# Mutational analysis of a nanobody designed against a Deinococcus acyltransferase

The target was a phospholipid/glycerol acyltransferase from Deinococcus, possibly a single domain of the full protein.

Target sequence: MTQPLWRNRPPTFASRIAGAVLRAAGWTVLLEQPPGPKVVSVVYPHTSNWDFPIGILWAWATRSPVKFVAKHSLFRPPFGGVLRAMGGVSVDRRRAGGNFVQAVADMIRDQKEIMLVVAPEGTRARADHWKSGFYYMAVKADVSIAMTVLDWGRREIGTVGYIRPTGNVHADYEKFRVCLDGRRGRKPENETPIRPREEPTGT

The starting design was a nanobody (VHH): QVQLQESGGGLVQAGGSLRLSCAASGSSSSIEDAGWYRQAPGKQREFVAISEDEGNFYAGSVKGRFTISRDNAKNTVYLQMNSLEPEDTAVYYCNVFIDDEDYWGQGTQVTVSA

Modelled complex:
Amino acid sequence: MTQPLWRNRPPTFASRIAGAVLRAAGWTVLLEQPPGPKVVSVVYPHTSNWDFPIGILWAWATRSPVKFVAKHSLFRPPFGGVLRAMGGVSVDRRRAGGNFVQAVADMIRDQKEIMLVVAPEGTRARADHWKSGFYYMAVKADVSIAMTVLDWGRREIGTVGYIRPTGNVHADYEKFRVCLDGRRGRKPENETPIRPREEPTGT
Amino acid sequence: QVQLQESGGGLVQAGGSLRLSCAASGSSSSIEDAGWYRQAPGKQREFVAISEDEGNFYAGSVKGRFTISRDNAKNTVYLQMNSLEPEDTAVYYCNVFIDDEDYWGQGTQVTVSA
Repeated sequence: MTQPLWRNRPPTFASRIAGAVLRAAGWTVLLEQPPGPKVVSVVYPHTSNWDFPIGILWAWATRSPVKFVAKHSLFRPPFGGVLRAMGGVSVDRRRAGGNFVQAVADMIRDQKEIMLVVAPEGTRARADHWKSGFYYMAVKADVSIAMTVLDWGRREIGTVGYIRPTGNVHADYEKFRVCLDGRRGRKPENETPIRPREEPTGT
Repeated sequence: QVQLQESGGGLVQAGGSLRLSCAASGSSSSIEDAGWYRQAPGKQREFVAISEDEGNFYAGSVKGRFTISRDNAKNTVYLQMNSLEPEDTAVYYCNVFIDDEDYWGQGTQVTVSA
């Protein structure tokens, strides 16, 4: 069957090879078409170093304009060129004036097309909540959030839906949970629950 | 909600020293990066110092005179300011980076008299 392609881009030799590698490894390639040319994407679950090569192959197979933010210091030679080739982008917090979310949102707005991938779990170890930055990046850039699954249990990789953030964090997280229900990481014990940071005092 | 409480500002003569403190509360998440910025009257807010995983970095105008440090047990970041000059007069703002978001203190005034 023909593999899905970002916004109906034509396949290339490289995209066919990447798709073939994923299928040979047992992965089903998913791609729900985006509501527009720019999105912020969460990838969930993210519990293993092996998640990164699967995600990169997915981006190549679907020709999705995937970018991810990495620390500025990682862009030094010799690794800077490799990071950029894989979709890495740099935001130097020292020059961003302490407005990281705004700087990322501005970068999104400056692109013709982008799928900015964020792993809200942060580490590959279990945490007690998701990092909040991706949500506010999407709000400030006025873009939808792609629900991207990296499911080792079902061997499925790709986008399964899009949610436009409303500013009502808890209501929007319910939608995230519905979209991502039942997905398993390579190390399921390290999956972070899909919830925002709790305030210590409640009300 | 993350809250930042800054302290340690004030009036000091040129050549003197001050130590600013910024205590973060209201978050179960660890501080990833912490830093200090300043804004002199009529000027834009400018970077002073930042503490990251890879080390501490300073603006050229304060390098060698200012030292940023952290006490993770108290969830507090400090700025030791030595050899102060009148040009260091500004409101100093604490900045912490938690969960890919920046949080700011209310600012503390530092005034260096000639």

Residues were numbered sequentially along each chain, not by an antibody scheme. All structures and binding outcomes came from computation, and none was measured.

The site spanned helices and loops rich in basic residues, including target K71, R93, R94, K131 and R197, with target F100 offering an aromatic surface. The starting binder met these charges with acidic side chains from all three CDRs, while its framework residues Y37 and W104 lay against target G97 and G98. Each candidate was made from, and compared with, the best design so far, termed the parent sequence.

## 1. S27->R and S29->F

With S27->R and S29->F in CDR1, the modelled complex seemed more tightly bound. Binder R27, like the serine before it, only grazed target R197. Binder F29 gave up the serine's hydrogen bond to target H129 and lay loosely near R197, against which binder S28 now packed. These small changes did not clearly explain the gain. Both mutations were carried forward.

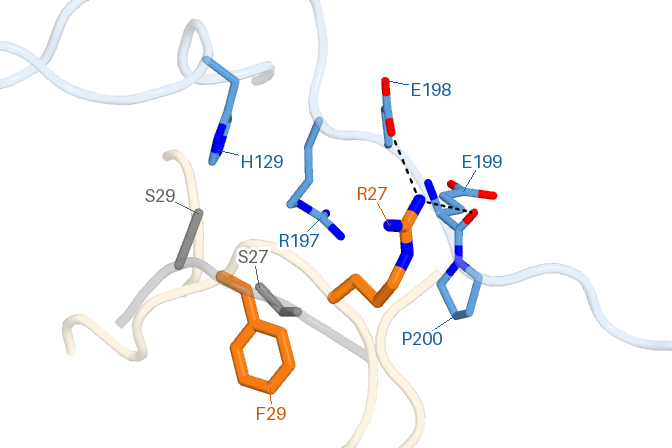
S27->R and S29->F near target H129 and R197, with old side chains in gray, new ones in orange and target residues in blue. The close-ups each come from a single predicted structure, whose polar contacts are dashed; the text goes by what most predictions agree on, which may be fewer bonds.

## 2. E32->W, E54->R and D100->F

The candidate with E32->W (CDR1), E54->R (CDR2) and D100->F (CDR3) was predicted to be a stronger binder than the parent sequence. The pose shifted. Binder position 32 exchanged a salt bridge with target K131 for packing on target K71, and position 54, previously in marginal contact, packed on target H72. Binder F100 kept the aspartate's contact with target F100 and also reached target V69 and A70.

Added nonpolar contact plausibly outweighed the lost polar bonds, which included the salt bridge from binder D33 to target R93. No single mutation could be credited, and all three were kept.

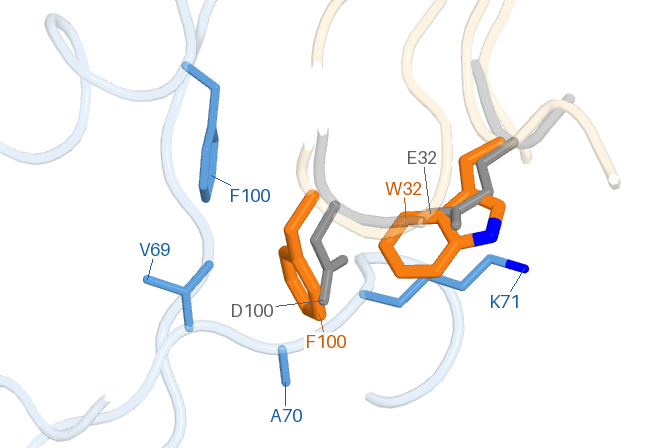
D100->F and E32->W with target V69, A70, K71 and F100, the old binder laid onto the new pose.

## 3. F97->D and F100->N

In the computational screen, F97->D with F100->N was predicted to weaken binding greatly. Both CDR3 phenylalanines had packed on target F100, with binder F97 also lying against target R93. Without them no reliable pose was found, suggesting that small polar groups could not replace the rings. The parent sequence was retained.

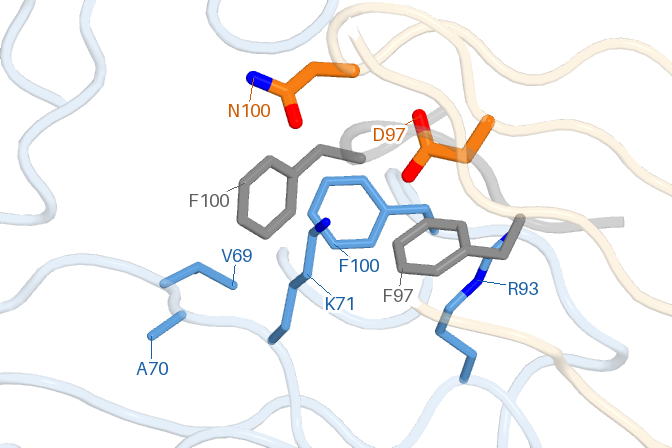
F100->N and F97->D with target V69, A70, R93 and F100.

## 4. R54->L and D99->P

With R54->L and D99->P, predicted binding came out weaker than for the parent sequence. Binder L54 extended its packing from target H72 to S73 and R76. In CDR3, however, proline lost the aspartate's salt bridge and backbone hydrogen bond to target K131. Binder E101 switched from target R197 to K131, and binder D33 regained target R93. These rearrangements apparently did not compensate, and neither mutation was kept.

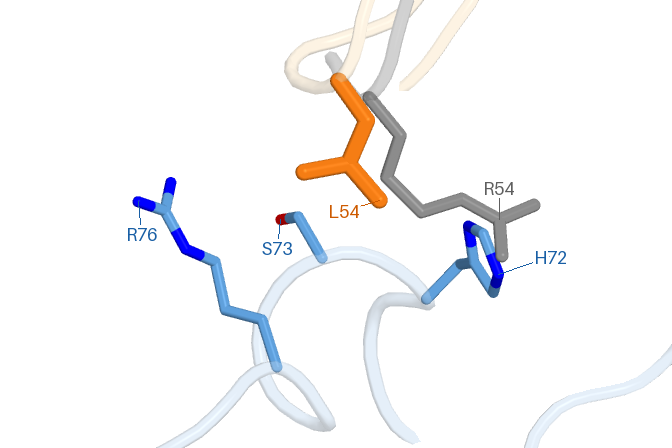
R54->L with target H72, S73 and R76.

## 5. F97->N, D99->L and F100->P

Mutated by F97->N, D99->L and F100->P, the binder was expected to bind far less strongly. It could not be placed with confidence. CDR3 had lost both rings and the charge facing target K131, and proline may also have constrained the loop. The candidate was discarded.

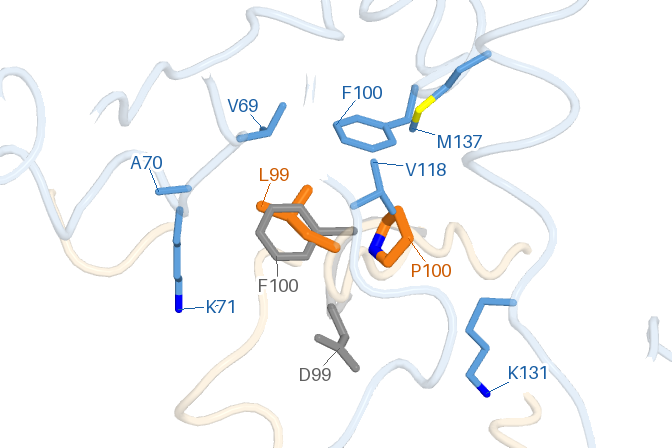
F100->P and D99->L with target V69, A70, F100 and K131.

## 6. F57->H and D102->Y

With F57->H and D102->Y, the modelled complex seemed much more loosely bound. Binder F57 in CDR2 had only brushed target R94, whereas D102 in CDR3 had packed on target N99 and hydrogen-bonded to the backbone of target F100. No dependable pose emerged. Losing that backbone bond was the likelier cause, although it was not isolated, and both mutations were dropped.

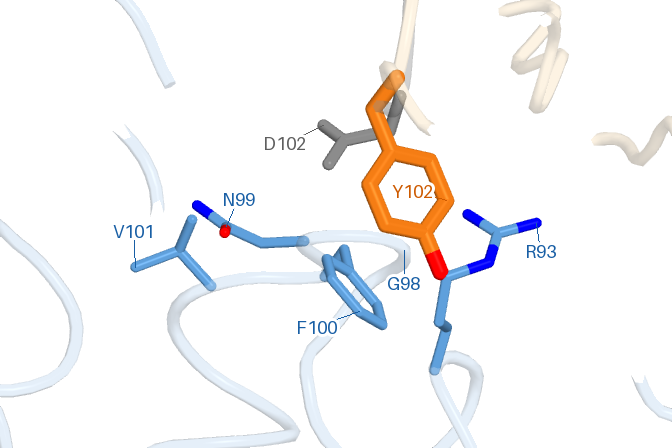
D102->Y with target G98, N99 and F100, the variant laid onto the earlier pose.

## 7. I50->M and R54->P

The CDR2 candidate with I50->M and R54->P was a weaker predicted binder. Binder position 50 remained peripheral, near target R93, while position 54 moved from target H72 to R76. Loss of the H72 contact or a stiffer loop might have been responsible. The parent sequence stood.

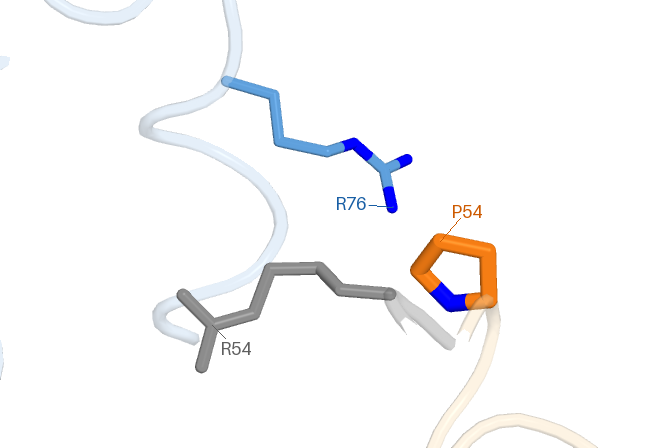
R54->P with target R76, the old binder laid onto the new pose.

## 8. D33->W and F100->W

D33->W with F100->W was predicted to weaken binding sharply. Binder D33 in CDR1 had sat at the edge of contact with target H72 and R93, and binder F100 had covered target V69, A70 and F100. The pose became uncertain, perhaps because one or both indoles were too bulky. Neither was kept.

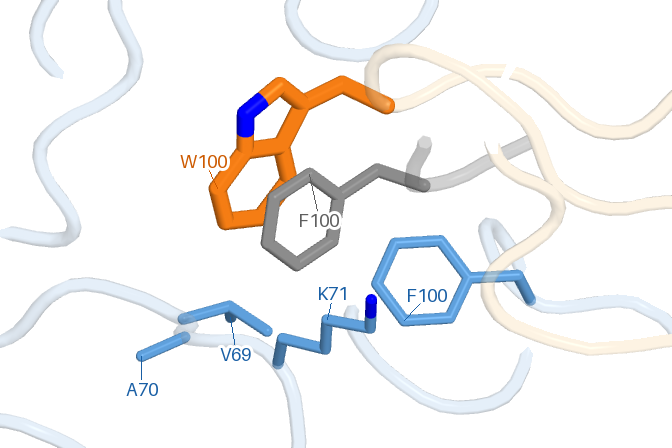
F100->W with target V69, A70, K71 and F100.

## 9. E52->Y, F100->D and D102->Y

With E52->Y, F100->D and D102->Y, computed binding came out far weaker. Binder E52 in CDR2 had made little contact with target H72, but both CDR3 residues had engaged target F100, one through its ring and one through a backbone bond. Removing both probably explained the lack of a credible pose. The candidate was set aside.

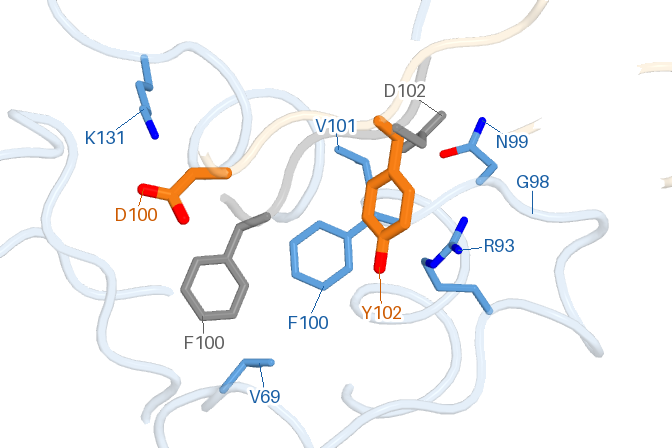
F100->D and D102->Y with target V69, N99 and F100, the variant laid onto the earlier pose.

## 10. D53->N, N95->D and D99->L

Carrying D53->N, N95->D and D99->L, the binder was expected to bind less strongly. Binder N53 in CDR2 lost the aspartate's hydrogen bond to target S73, L99 lost hold of target K131, and E101 left target R197. Binder D95 turned a hydrogen bond with target R93 into a salt bridge, but this apparently could not offset the losses on a basic surface. None was carried forward.

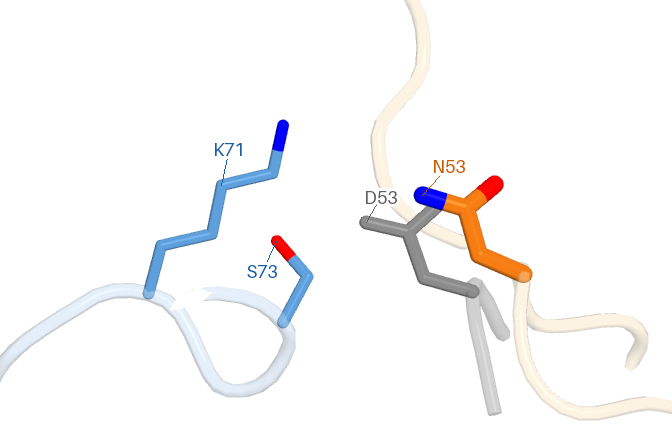
D53->N with target K71 and S73.

## 11. D53->G, F97->M and E101->M

With D53->G, F97->M and E101->M, the predicted complex seemed far looser. The mutations removed the groups that had bonded to target S73, packed on target R93 and F100, and paired with target R197, respectively. No trustworthy pose remained, and the loss could not be apportioned. The parent sequence was retained.

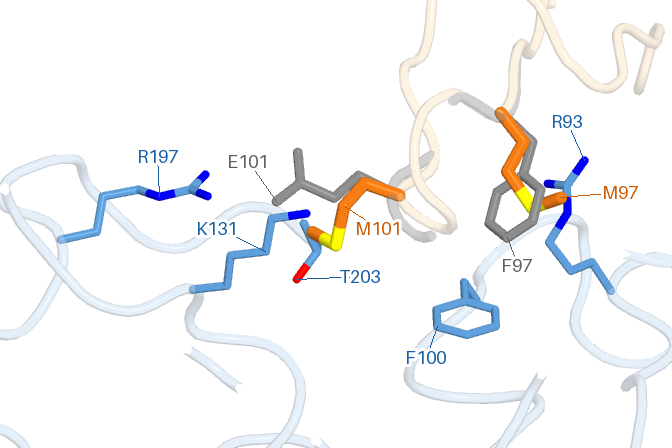
F97->M and E101->M with target R93, F100 and R197, the variant laid onto the earlier pose.

## 12. F97->Q, D99->E and E101->W

The candidate with F97->Q, D99->E and E101->W was predicted to be a much weaker binder. Binder position 99 kept its charge, but the ring against target R93 and F100 was gone, as was the acid paired with target R197. Its placement was unreliable, and it was discarded.

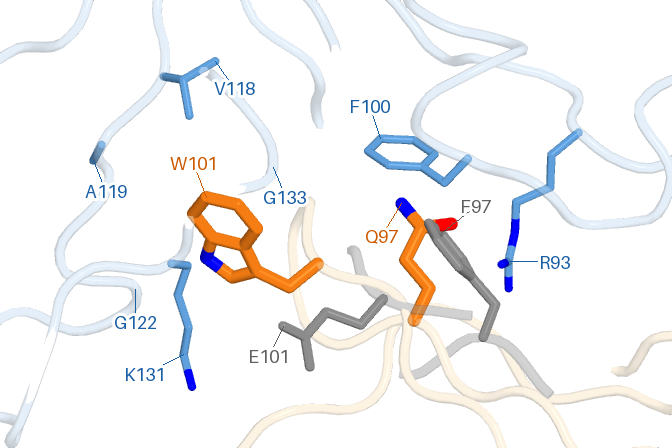
E101->W and F97->Q with target R93, F100 and K131.

## 13. F97->I, D99->H and D102->N

Together, F97->I, D99->H and D102->N were predicted to weaken binding severely. Binder position 97 stayed hydrophobic but lost its ring, and the acids facing target K131 and the target F100 backbone were replaced. Any of these could have caused the poorly defined pose. None was kept.

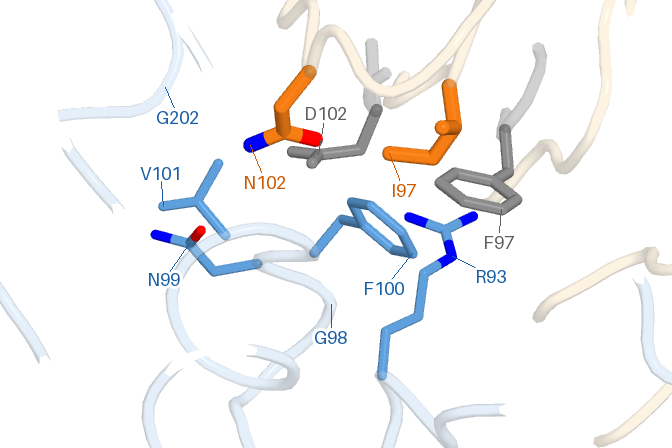
D102->N and F97->I with target R93, N99 and F100.

## 14. F97->V

With F97->V alone, predicted binding came out far weaker, and no convincing pose was obtained. This isolated binder position 97. A flat ring can lie along an arginine side chain and against another ring, and valine was presumably too short to span target R93 and F100. As every other replacement tried here had also accompanied a large predicted loss, size and aromatic shape both seemed to matter. The phenylalanine stayed.

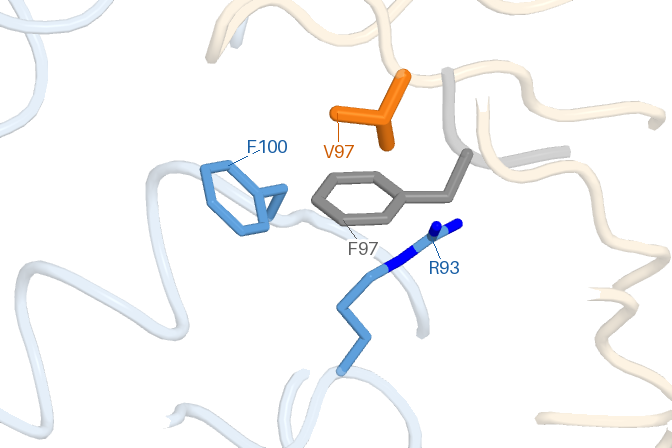
F97->V with target R93 and F100.

## 15. N95->Q

After N95->Q in CDR3, the binder was expected to bind about as strongly as the parent sequence. The longer amide preserved the hydrogen bond to target R93 and added packing and a backbone hydrogen bond at target G98. Binder D33 also formed a salt bridge with R93. The extra contacts brought no evident benefit, and the mutation was not adopted.

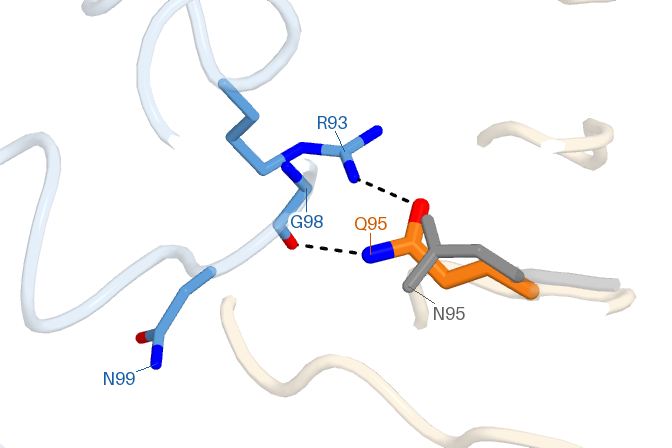
N95->Q with target R93, G98 and N99.

## 16. D33->E

With D33->E, the modelled complex seemed more tightly bound. The binder's aspartate had barely reached target H72 and R93. Glutamate, one methylene longer, packed on and hydrogen-bonded to H72 while forming a salt bridge with R93. Because the R93 bridge had appeared in candidates 4 and 15 without a net gain, engaging both residues at once was probably the advantage. This candidate became the parent sequence.

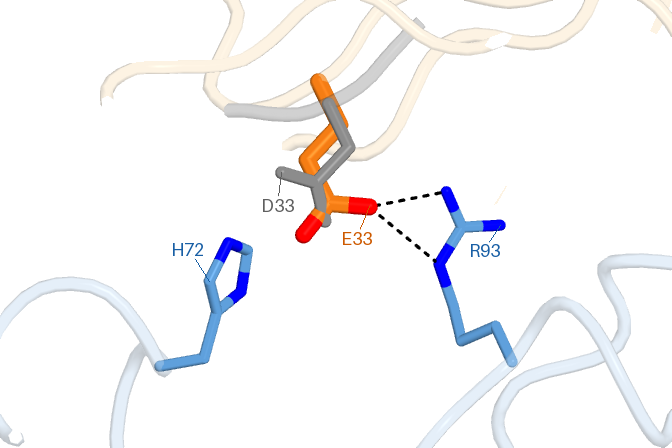
D33->E with target H72 and R93.

## 17. E33->D, N95->G and Y103->L

The candidate with E33->D, N95->G and Y103->L was a far weaker predicted binder. Binder Y103 in CDR3 had held no stable contact, but E33 and N95 had both bonded to target R93. Shortening one and removing the other's side chain plausibly released that arginine, and no firm pose was found. The mutations were dropped.

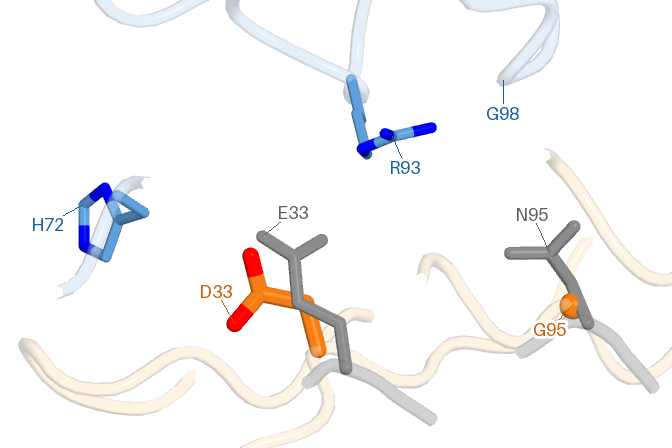
E33->D and N95->G with target H72, R93 and G98.

## 18. E33->D and F100->D

E33->D with F100->D was predicted to weaken binding greatly. Binder D33 abandoned target H72 and R93 for a salt bridge with target K71. Binder D100 still touched target F100 but no longer V69 or A70, and binder W32, R54 and D102 each lost a contact. The drop exceeded the gain in candidate 16, suggesting that losing the ring contributed. The parent sequence was retained.

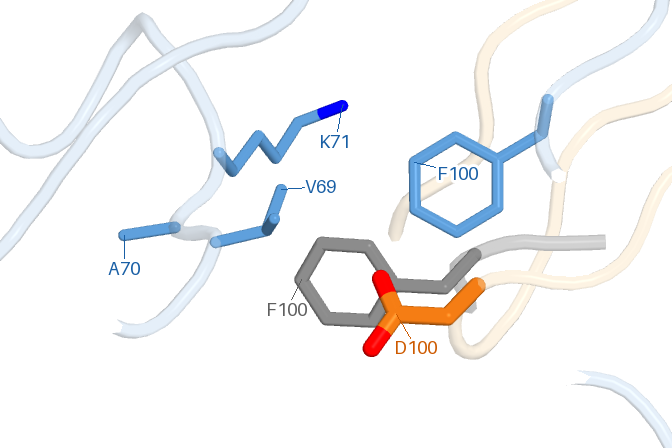
F100->D with target V69, A70, K71 and F100.

## Final design and preferences of the target

The best design was candidate 16, which carried S27->R, S29->F, E32->W, D33->E, E54->R and D100->F. Its interface was modelled with confidence, and its predicted binding was far stronger than that of the starting design.

Final sequence: QVQLQESGGGLVQAGGSLRLSCAASGRSFSIWEAGWYRQAPGKQREFVAISEDRGNFYAGSVKGRFTISRDNAKNTVYLQMNSLEPEDTAVYYCNVFIDFEDYWGQGTQVTVSA

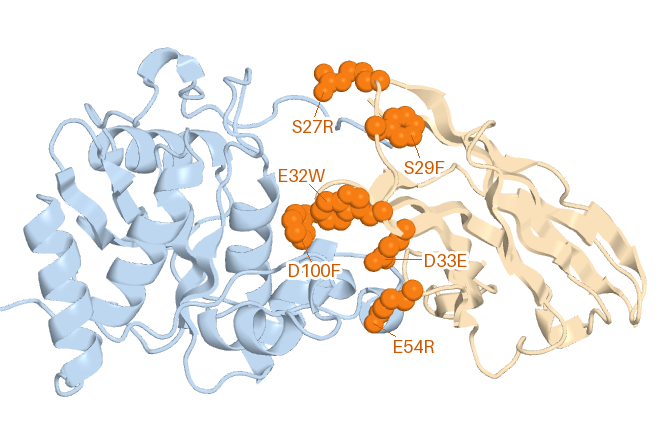
The final complex, with the target in pale blue, the binder in pale orange and side chains that differ from the start as orange spheres.

The predictions favored an aromatic CDR3 core, with binder F97 against target R93 and F100, and binder F100 over target V69, A70 and F100. Around it they favored polar groups of suitable reach, above all a glutamate at binder position 33 joining target H72 and R93. Either amide served at binder position 95. Evidence from combined mutations also supported keeping binder W32 and D53 by target K71, R54 on target H72, D99 and E101 near target K131 and R197, and D102 at the target F100 backbone.

The predictions disfavored replacing binder F97, even with another hydrophobic residue. Candidates that replaced binder F100, introduced CDR prolines or removed the acids at binder positions 53, 99, 101 or 102 also fared worse, although these mutations were never tested alone.